# Exploring a minibinder against a nucleotidyltransferase family protein

The target is a nucleotidyltransferase family protein from Xanthomonadaceae.

Target sequence: MTVLNDDWRDFLAALAAHGVDYMLVGGIALGVHGHVRYTKDLDVWFRGSPDNAGRLIAALEAFGVGPISTPPTEFCKPRAMLMLGSEPNAIELLNFADGVEFDDCWIRRVIVPLDDVQVTVIGLEDLRRNKQAVGRLQDLADLEHLE

Starting minibinder: MSELIALFLEPYREDVELKVTNYPDGSARITLPDGREIEPEDLQAYLRENPEYDGYNFVMLRQV

Folding the sequences together gives this model.
């Protein structure tokens, strides 16, 4: 059984190959922590530092997004978001996650294999904090299914 | 308020240049390779109407 489609696998491999600091959040992270439900997108939280954004740009170019002349600092603006593709199976890249801070969550991150890809995932307690802060009906329902 | 920072084609095509113009009233326009200007919400319709872009996506970097 596969969790990751081909585009998601290729993208995550590009992030790893370029040393990008990221954590999976959202629906895939729920599944890693024992609450498997349908999810439309791959949600990727990246560190909003210029050095990491530069590595992200290199990964995006390797993935086929083009030559990117946009400076790394533009990816570091508050609440920056990039969407690759469209529903279903889009990839969302965000430099923020409500209710939590990247460097704090990074200490508690979980590294697991999904299919044949090693991925970095937000820790369980931090996922709970994120869901609580977002507070939409689905997020609160998700909290009820996490330990 | 959402701000469109940048726009890319995925996969990349050397012959396709997309320009983003942001206006003081918060609106944005995208200048397509043929010189037409469209609003960002019209990009999906543009892709559907142009078969040469079958298999392509526009990628938007936004501040949300």
């Amino acid at each position: 059984m596969t969790v990751l489609n081909d585009d998601w696998r290729d993208f995550l491999a590009a992030l790893a190959a370029h040393g990008v600091d990221y954590m999976l959040v959202g629906g895939i992270a729920l599944g890693v922590h024992g609450h498997v439900r349908y999810t439309k997108d791959l949600d990727v939280w990246f560190r909003g530092s210029p050095d990491n954004a530069g590595r992200l740009i290199a990964a995006l170019e390797a993935f086929g997004v083009g030559p990117i002349s946009t400076p790394p600092t533009e990816f570091c603006k508050p609440r920056a978001m990039l969407m690759l593709g469209s529903e279903p199976n889009a990839i969302e890249l965000l430099n923020f996650a409500d209710g939590v801070e990247f460097d704090d969550c990074w200490i508690r991150r979980v590294i697991v294999p999904l299919d044949d890809v090693q991925v970095t995932v937000i820790g369980l307690e931090d996922l709970r904090r994120n869901k609580q802060a977002v507070g939409r009906l689905q997020d609160l329902a998700d909290l009820e299914h996490l330990e | 308020m959402s701000e469109l920072i940048a726009l890319f084609l995925e996969p990349y095509r050397e012959d396709v240049e997309l320009k983003v113009t942001n206006y003081p009233d918060g609106s944005a326009r995208i200048t397509l390779p043929d010189g037409r200007e469209i609003e960002p919400e019209d990009l999906q319709a543009y892709l559907r109407e142009n078969p040469e872009y079958d298999g392509y996506n526009f990628v938007m970097l936004r501040q949300v």

All structures and binding effects described here are inferred by computation, not measured.

## The binder's first two strands and their neighbors

Q: The starting design is the first template, meaning the best design so far. What do the substitutions N22V and Y23E do to it?

A: Predicted affinity falls, and the candidate cannot be placed reliably on the target. Binder Asn22 and Tyr23 sit in strand 2 and have no lasting target contact, so the interface does not explain the loss. The template stays.

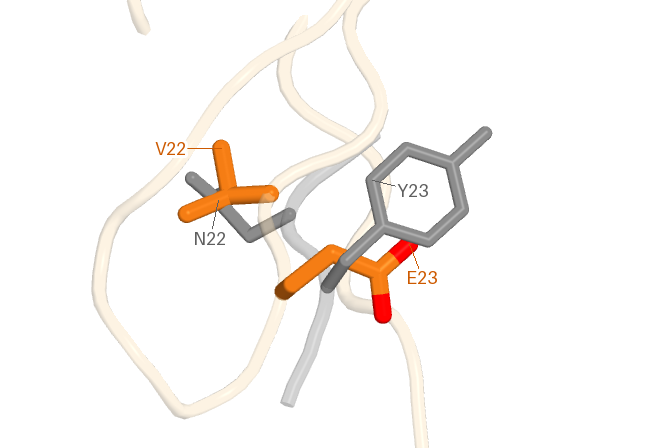
N22V and Y23E are overlaid on the template's pose, with old side chains gray and new ones orange; target residues, blue in these close-ups, are too distant to appear here. Dashes in these pictures mark polar contacts in a single prediction; the text counts only contacts that most of the models share.

Q: How does the binder respond to E10R in strand 1 and F58A in strand 4?

A: Predicted affinity rises sharply. Binder Glu10 only rested against target Val65. Arg10 forms a salt bridge with target Asp7, hydrogen-bonds to the backbone of Phe63, and lies along Phe63, Gly64 and Val65. A long, positive side chain plausibly suits this spot, since it can cross the loop and reach an acid.

Binder Phe58 had no stable contact, whereas Ala58 makes a backbone hydrogen bond with target Gly85. Elsewhere, binder Met60 pairs its backbone with target Met83, binder Arg48 hydrogen-bonds to target Ser86, and binder Leu61 reaches target Glu74. The credit cannot be divided between the substitutions, and both enter the template.

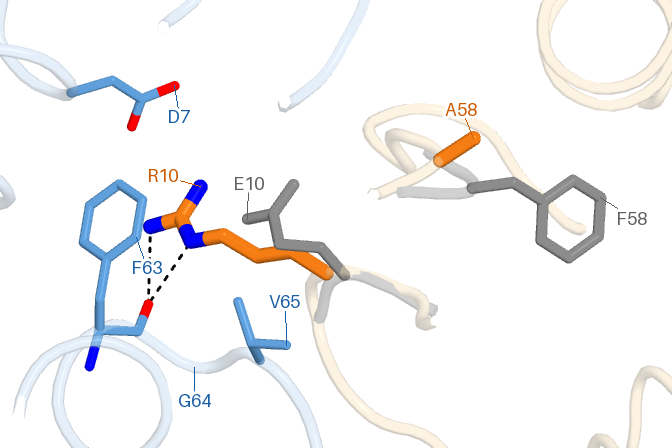
E10R and F58A are shown with target Asp7, Phe63, Gly64 and Val65.

Q: What follows from L9V in strand 1 and Q44E in the helix?

A: The candidate is predicted to bind much worse, with no dependable pose. Binder Leu9 only grazed target Gly64 to Gly66, and binder Gln44 only brushed target Gly85 and Ser86. Such light contacts do not account for the result, and neither substitution is kept.

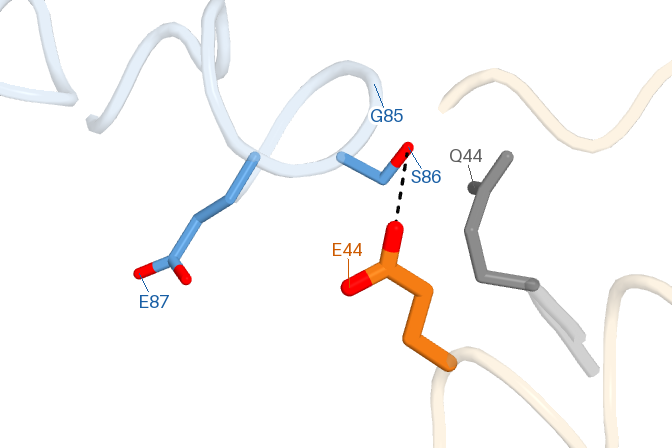
Q44E is shown beside target Gly85, Ser86 and Glu87.

Q: What about F8Y and L9I, side by side in strand 1?

A: The modelled interaction gets stronger. Binder Tyr8 keeps the contacts that Phe8 made with target Val65 and Ile68, and adds hydrogen bonds to Thr70 and to the backbone of Ser69 and Thr70. Binder Ile9, like the leucine before it, hardly meets the target. The new hydroxyl is a likely contributor, letting a ring on nonpolar surface also reach polar partners, although it is not tested alone. Both substitutions carry forward.

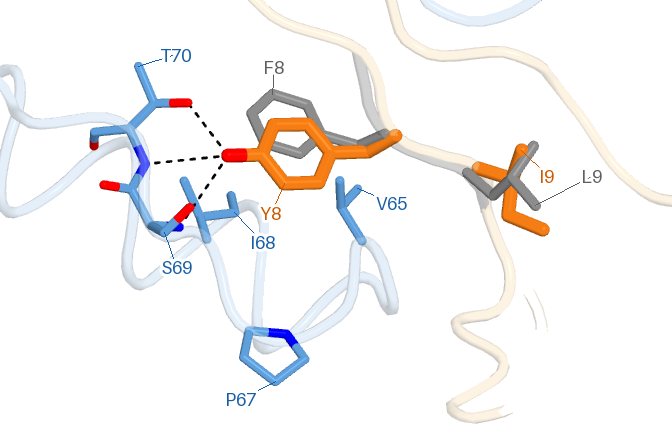
F8Y and L9I are shown with target Val65, Pro67, Ile68, Ser69 and Thr70.

Q: How does a candidate with I5V in strand 1 and P11S in the following loop fare?

A: Predicted affinity drops steeply, and its placement becomes uncertain. Binder Ile5 leaned on target Glu74, while binder Pro11 just skimmed target Gly64. Valine shortens the first side chain and serine loosens the loop, so either could matter. The template is unchanged.

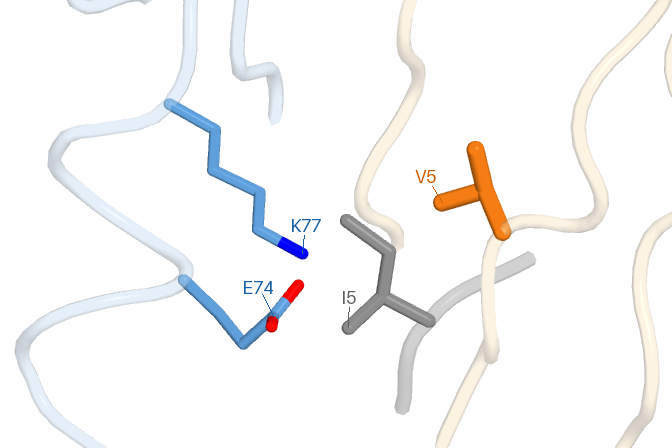
I5V is shown near target Glu74 and Lys77.

## Strand 4, the helix and the loops

Q: What happens when V59L and L61F enlarge two nonpolar side chains in strand 4?

A: Predicted affinity stays about level. Binder Leu59 touches target Val65, Leu82 and Leu84, as Val59 did. Binder Phe61 keeps the contacts of Leu61 with target Glu74, Phe75 and Leu82, and extends to Thr70 and Ala80. Binder Arg10 also reaches target Leu84, but binder Ala6 loses target Thr70 and binder Gln63 loses target Lys77. The patch seems to accept extra bulk without rewarding it, and the template stays.

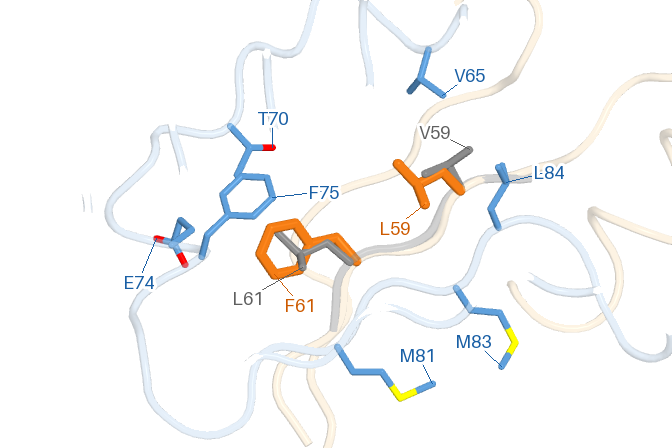
V59L and L61F are shown with target residues including Val65, Thr70, Glu74, Phe75 and Leu84.

Q: What does Q44E do when paired with the loop substitution V16G?

A: This candidate is predicted to bind better. In the template, binder Gln44 lies against target Gly85 and Ser86. Glu44 stays against Gly85 and hydrogen-bonds to Ser86, a natural partner for a carboxylate. Binder position 16 has no persistent contact either way, though glycine could affect the loop's shape. Meanwhile, binder Ala6 and Leu61 lose touch with target Thr70 and Glu74, respectively.

Both substitutions join the template. Since Q44E is tolerated here, L9V becomes the likelier cause of the earlier loss, though the template has changed since then.

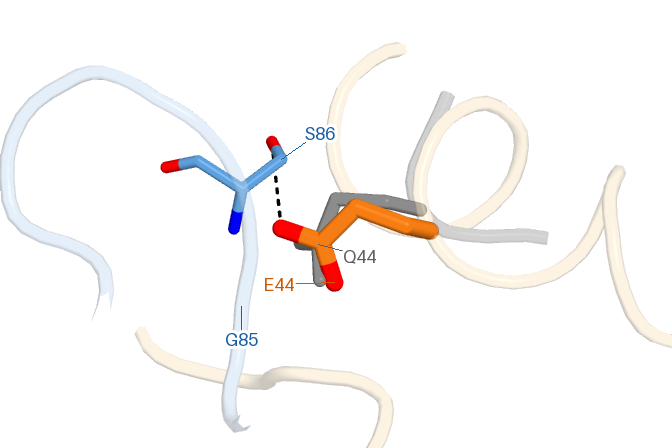
Q44E is shown with target Gly85 and Ser86.

Q: What is the effect of Y8I in strand 1 with Q63W in strand 4?

A: The modelled interaction gets far weaker, and no trustworthy pose emerges. Binder Tyr8 covered target Val65, Pro67 and Ile68 and hydrogen-bonded to Thr70; isoleucine has neither its ring nor its hydroxyl. Binder Gln63 lay against target Lys77 and hydrogen-bonded to the backbone of Pro78, a role bulky tryptophan may fill poorly. Neither substitution is kept.

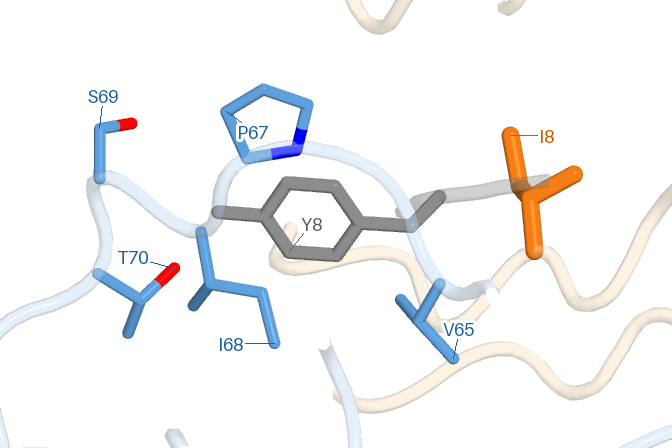
Y8I is overlaid on the template's pose near target Val65, Pro67, Ile68, Ser69 and Thr70.

Q: Where do R10Q and A58W lead?

A: They lead to a large fall in predicted affinity. Binder Gln10 preserves the hydrogen bond to the backbone of target Phe63 and the contacts with Phe63 to Val65, but a neutral amide cannot form the salt bridge with Asp7. Binder Trp58 keeps the backbone bond to target Gly85 and adds contact with Gly85 and Ser86. The missing charge pair is the most visible loss, although tryptophan's bulk may also cost something. The template stays.

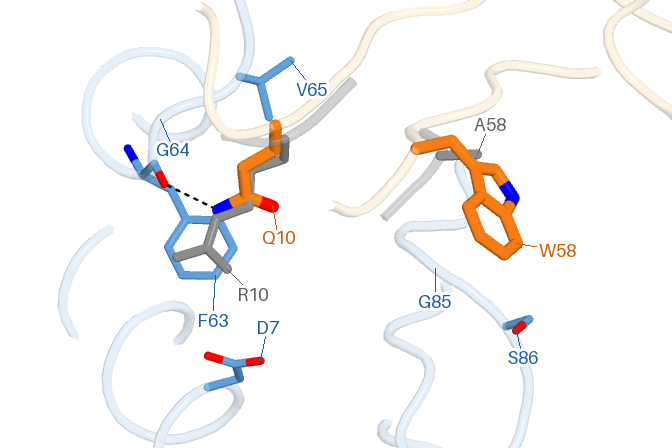
R10Q and A58W are shown with target Asp7, Phe63 to Val65, Gly85 and Ser86.

## Backbone pairing and side-chain packing

Q: What comes of Y12F in the loop after strand 1 and R62P in strand 4?

A: The candidate is predicted to bind far worse and has no well-defined position on the target. Binder Arg62 made a backbone hydrogen bond with target Met81. Proline lacks the amide hydrogen and fits poorly in a strand, making it the stronger suspect. Binder Tyr12 paired its backbone with target Gly64 and rested on Gly66 and Pro67, which phenylalanine could in principle also do. Both substitutions are dropped.

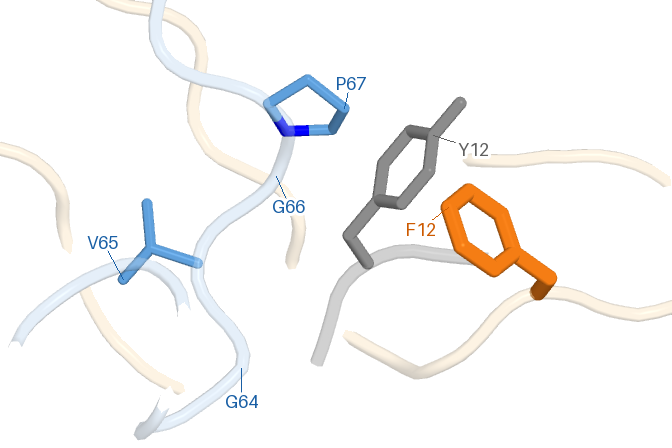
Y12F is overlaid on the template's pose beside target Gly64 to Pro67.

Q: How does I5V behave alongside L61Q?

A: Predicted affinity falls a long way, leaving the pose unresolved. Binder Leu61 sat against target Phe75 and Leu82, nonpolar partners with little to offer a glutamine amide. However, I5V again shortens the binder side chain beside target Glu74, and both candidates carrying it fare badly, so Gln61 cannot take all the blame. The template holds.

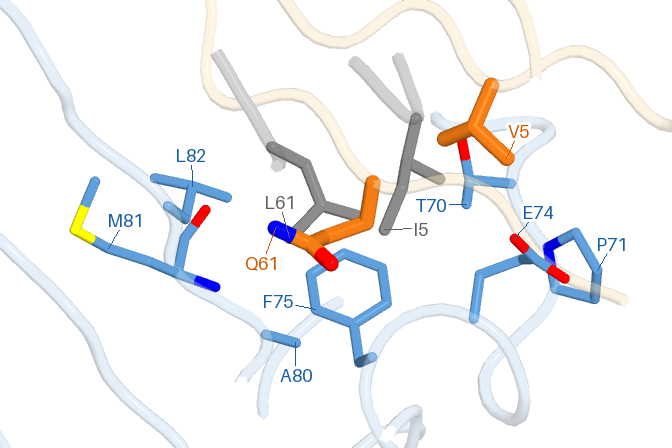
L61Q and I5V are overlaid on the template's pose near target residues including Glu74, Phe75 and Leu82.

Q: What if E44Q and A58F restore two starting residues?

A: The modelled interaction gets weaker. Binder Gln44 loses the contact with target Gly85 and the hydrogen bond to Ser86, which it now only brushes. Binder Phe58 retains the backbone bond to target Gly85, so that bond does not require alanine. The contacts point toward the loss of Glu44, without clearing the larger ring at 58. Neither reversal is kept.

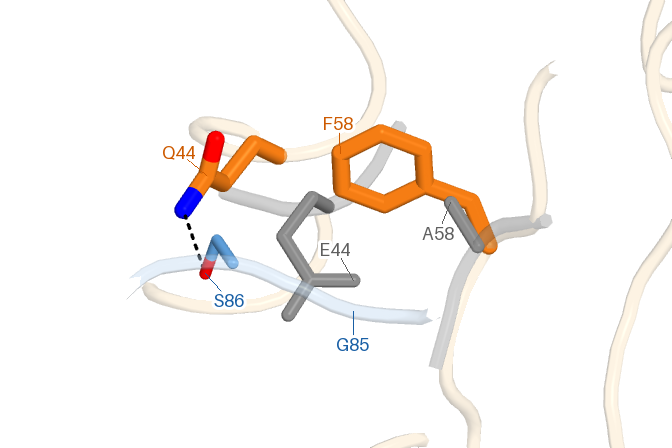
E44Q and A58F are shown with target Gly85 and Ser86.

Q: What does combining V59Q with L61F do?

A: Predicted affinity plunges, and the binder cannot be positioned with confidence. Binder Val59 nestled among target Val65, Leu82 and Leu84, and binder Leu61 against target Phe75 and Leu82. Phe61 was tolerated earlier alongside Leu59, so the likelier problem is polar Gln59 in a hydrophobic patch. The template stays.

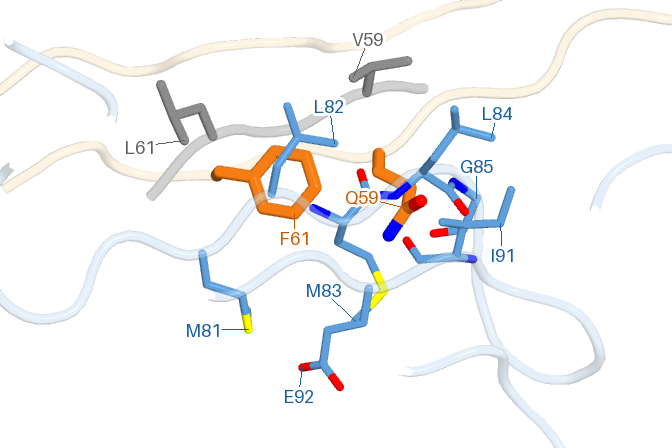
V59Q and L61F are overlaid on the template's pose near target residues including Met81 to Gly85.

## Along the target's Gly64 loop and the binder's C-terminal strand

Q: What results from I9P together with E44Q?

A: The candidate is predicted to bind much worse, without a credible pose. Binder Ile9 only skirted target Gly64 to Gly66, but proline could distort the strand between binder Tyr8 and Arg10. E44Q also removes the binder carboxylate that hydrogen-bonded to target Ser86. Neither substitution carries forward.

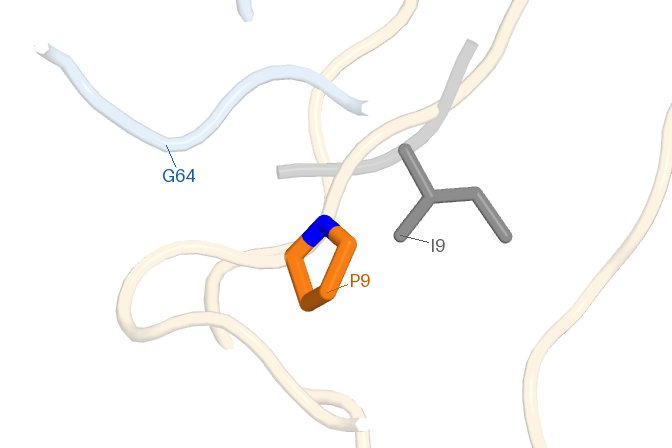
I9P is overlaid on the template's pose near target Gly64.

Q: How do Y8F in strand 1 and M60R in strand 4 affect the complex?

A: The modelled interaction weakens greatly, and the binder adopts a different pose. Binder Tyr8 lay on target Val65, Pro67 and Ile68 and hydrogen-bonded to Thr70; Phe8 instead meets Thr70, Glu74, Phe75, Ala80 and Leu82. Binder Arg60 has no lasting contact, where Met60 paired its backbone with target Met83. Earlier templates made that pairing with Phe8 present, which casts suspicion on M60R. The template is retained.

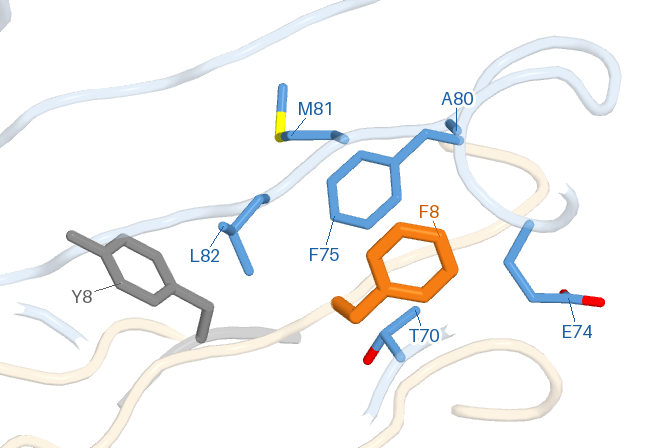
Y8F is shown, with the two binders superimposed, near target Thr70, Glu74, Phe75 and Ala80 to Leu82.

Q: What do I9T and E44L bring?

A: They bring a steep decline in predicted affinity. Binder Thr9 grazes target Gly64 to Gly66 just as Ile9 did. Binder Leu44 loses the contact with target Gly85 and has no polar group to bond with Ser86, while binder Ala6 regains target Thr70. The lost hydrogen bond may contribute, as may an effect of Thr9 on the binder's fold. Both are discarded.

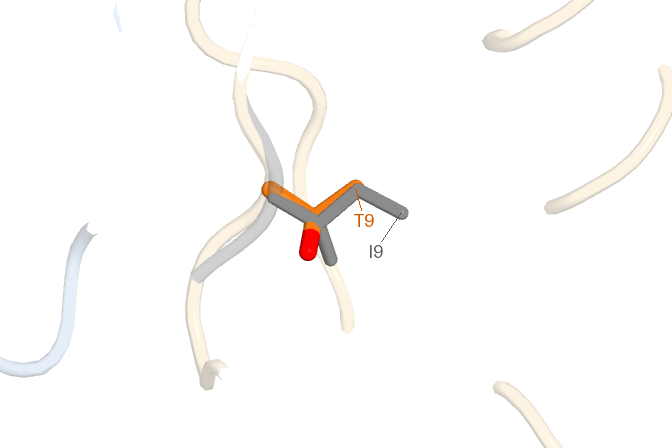
I9T is shown, with no target residue near enough to be drawn.

Q: What is the outcome of P11A and Q63V?

A: Predicted affinity falls heavily, and the pose is uncertain. Valine's side chain cannot reproduce the hydrogen bond from binder Gln63 to the backbone of target Pro78, and may not reach Lys77. Binder Pro11 hardly met target Gly64, but its rigidity may have shaped the loop. The effects cannot be separated, and the template stays.

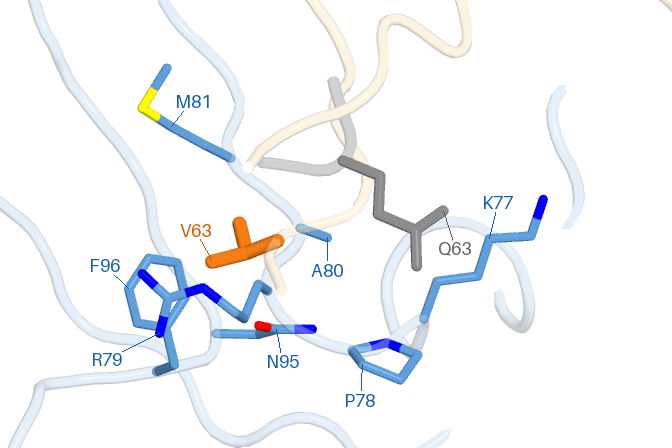
Q63V is overlaid on the template's pose near target residues including Lys77, Pro78 and Arg79.

## What the target wants from a binder

The best design overall carries F8Y, L9I, E10R, V16G, Q44E and F58A. It is predicted to bind far better than the starting design, and its interface is modelled with confidence.

Final minibinder: MSELIALYIRPYREDGELKVTNYPDGSARITLPDGREIEPEDLEAYLRENPEYDGYNAVMLRQV

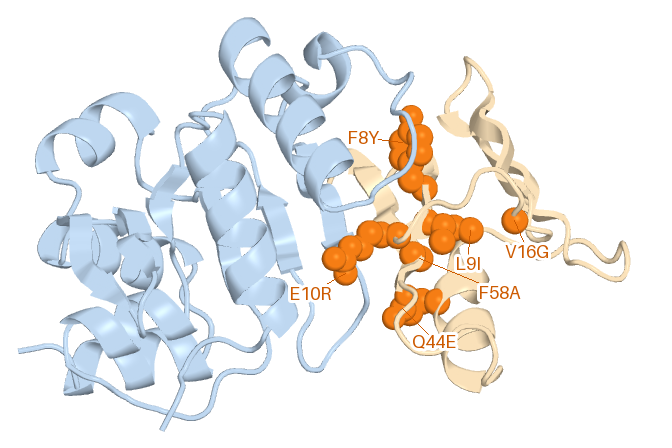
The final complex is shown with the target pale blue, the binder pale orange, and side chains that differ from the start as orange spheres.

The predictions favor an unbroken strand along the target, with the backbones of binder Ala58, Met60, Arg62 and Val64 bonding to target Gly85, Met83, Met81 and Arg79, respectively. Between them, binder positions 59 and 61 suit nonpolar side chains facing target Val65, Phe75, Leu82 and Leu84. Valine and leucine suffice, and larger replacements bring no predicted gain.

Along the other strand, the predictions favor binder Ile5 against target Glu74, Tyr8 for its ring and its bond to target Thr70, and positively charged Arg10 for target Asp7. Binder Tyr12 adds a backbone bond to target Gly64. At the margins, binder Glu44 and Arg48 supply polar partners for target Ser86, and binder Gln63 does so for the backbone of target Pro78.

Because substitutions come in pairs, the cautions are inferences. The predictions argue against proline in the contacting strands, glutamine at binder positions 59 or 61, arginine at 60, large rings at 58, and removing the charge at 10 or 44. They also favor keeping leucine or isoleucine at 9 and proline at 11, even though these residues scarcely meet the target.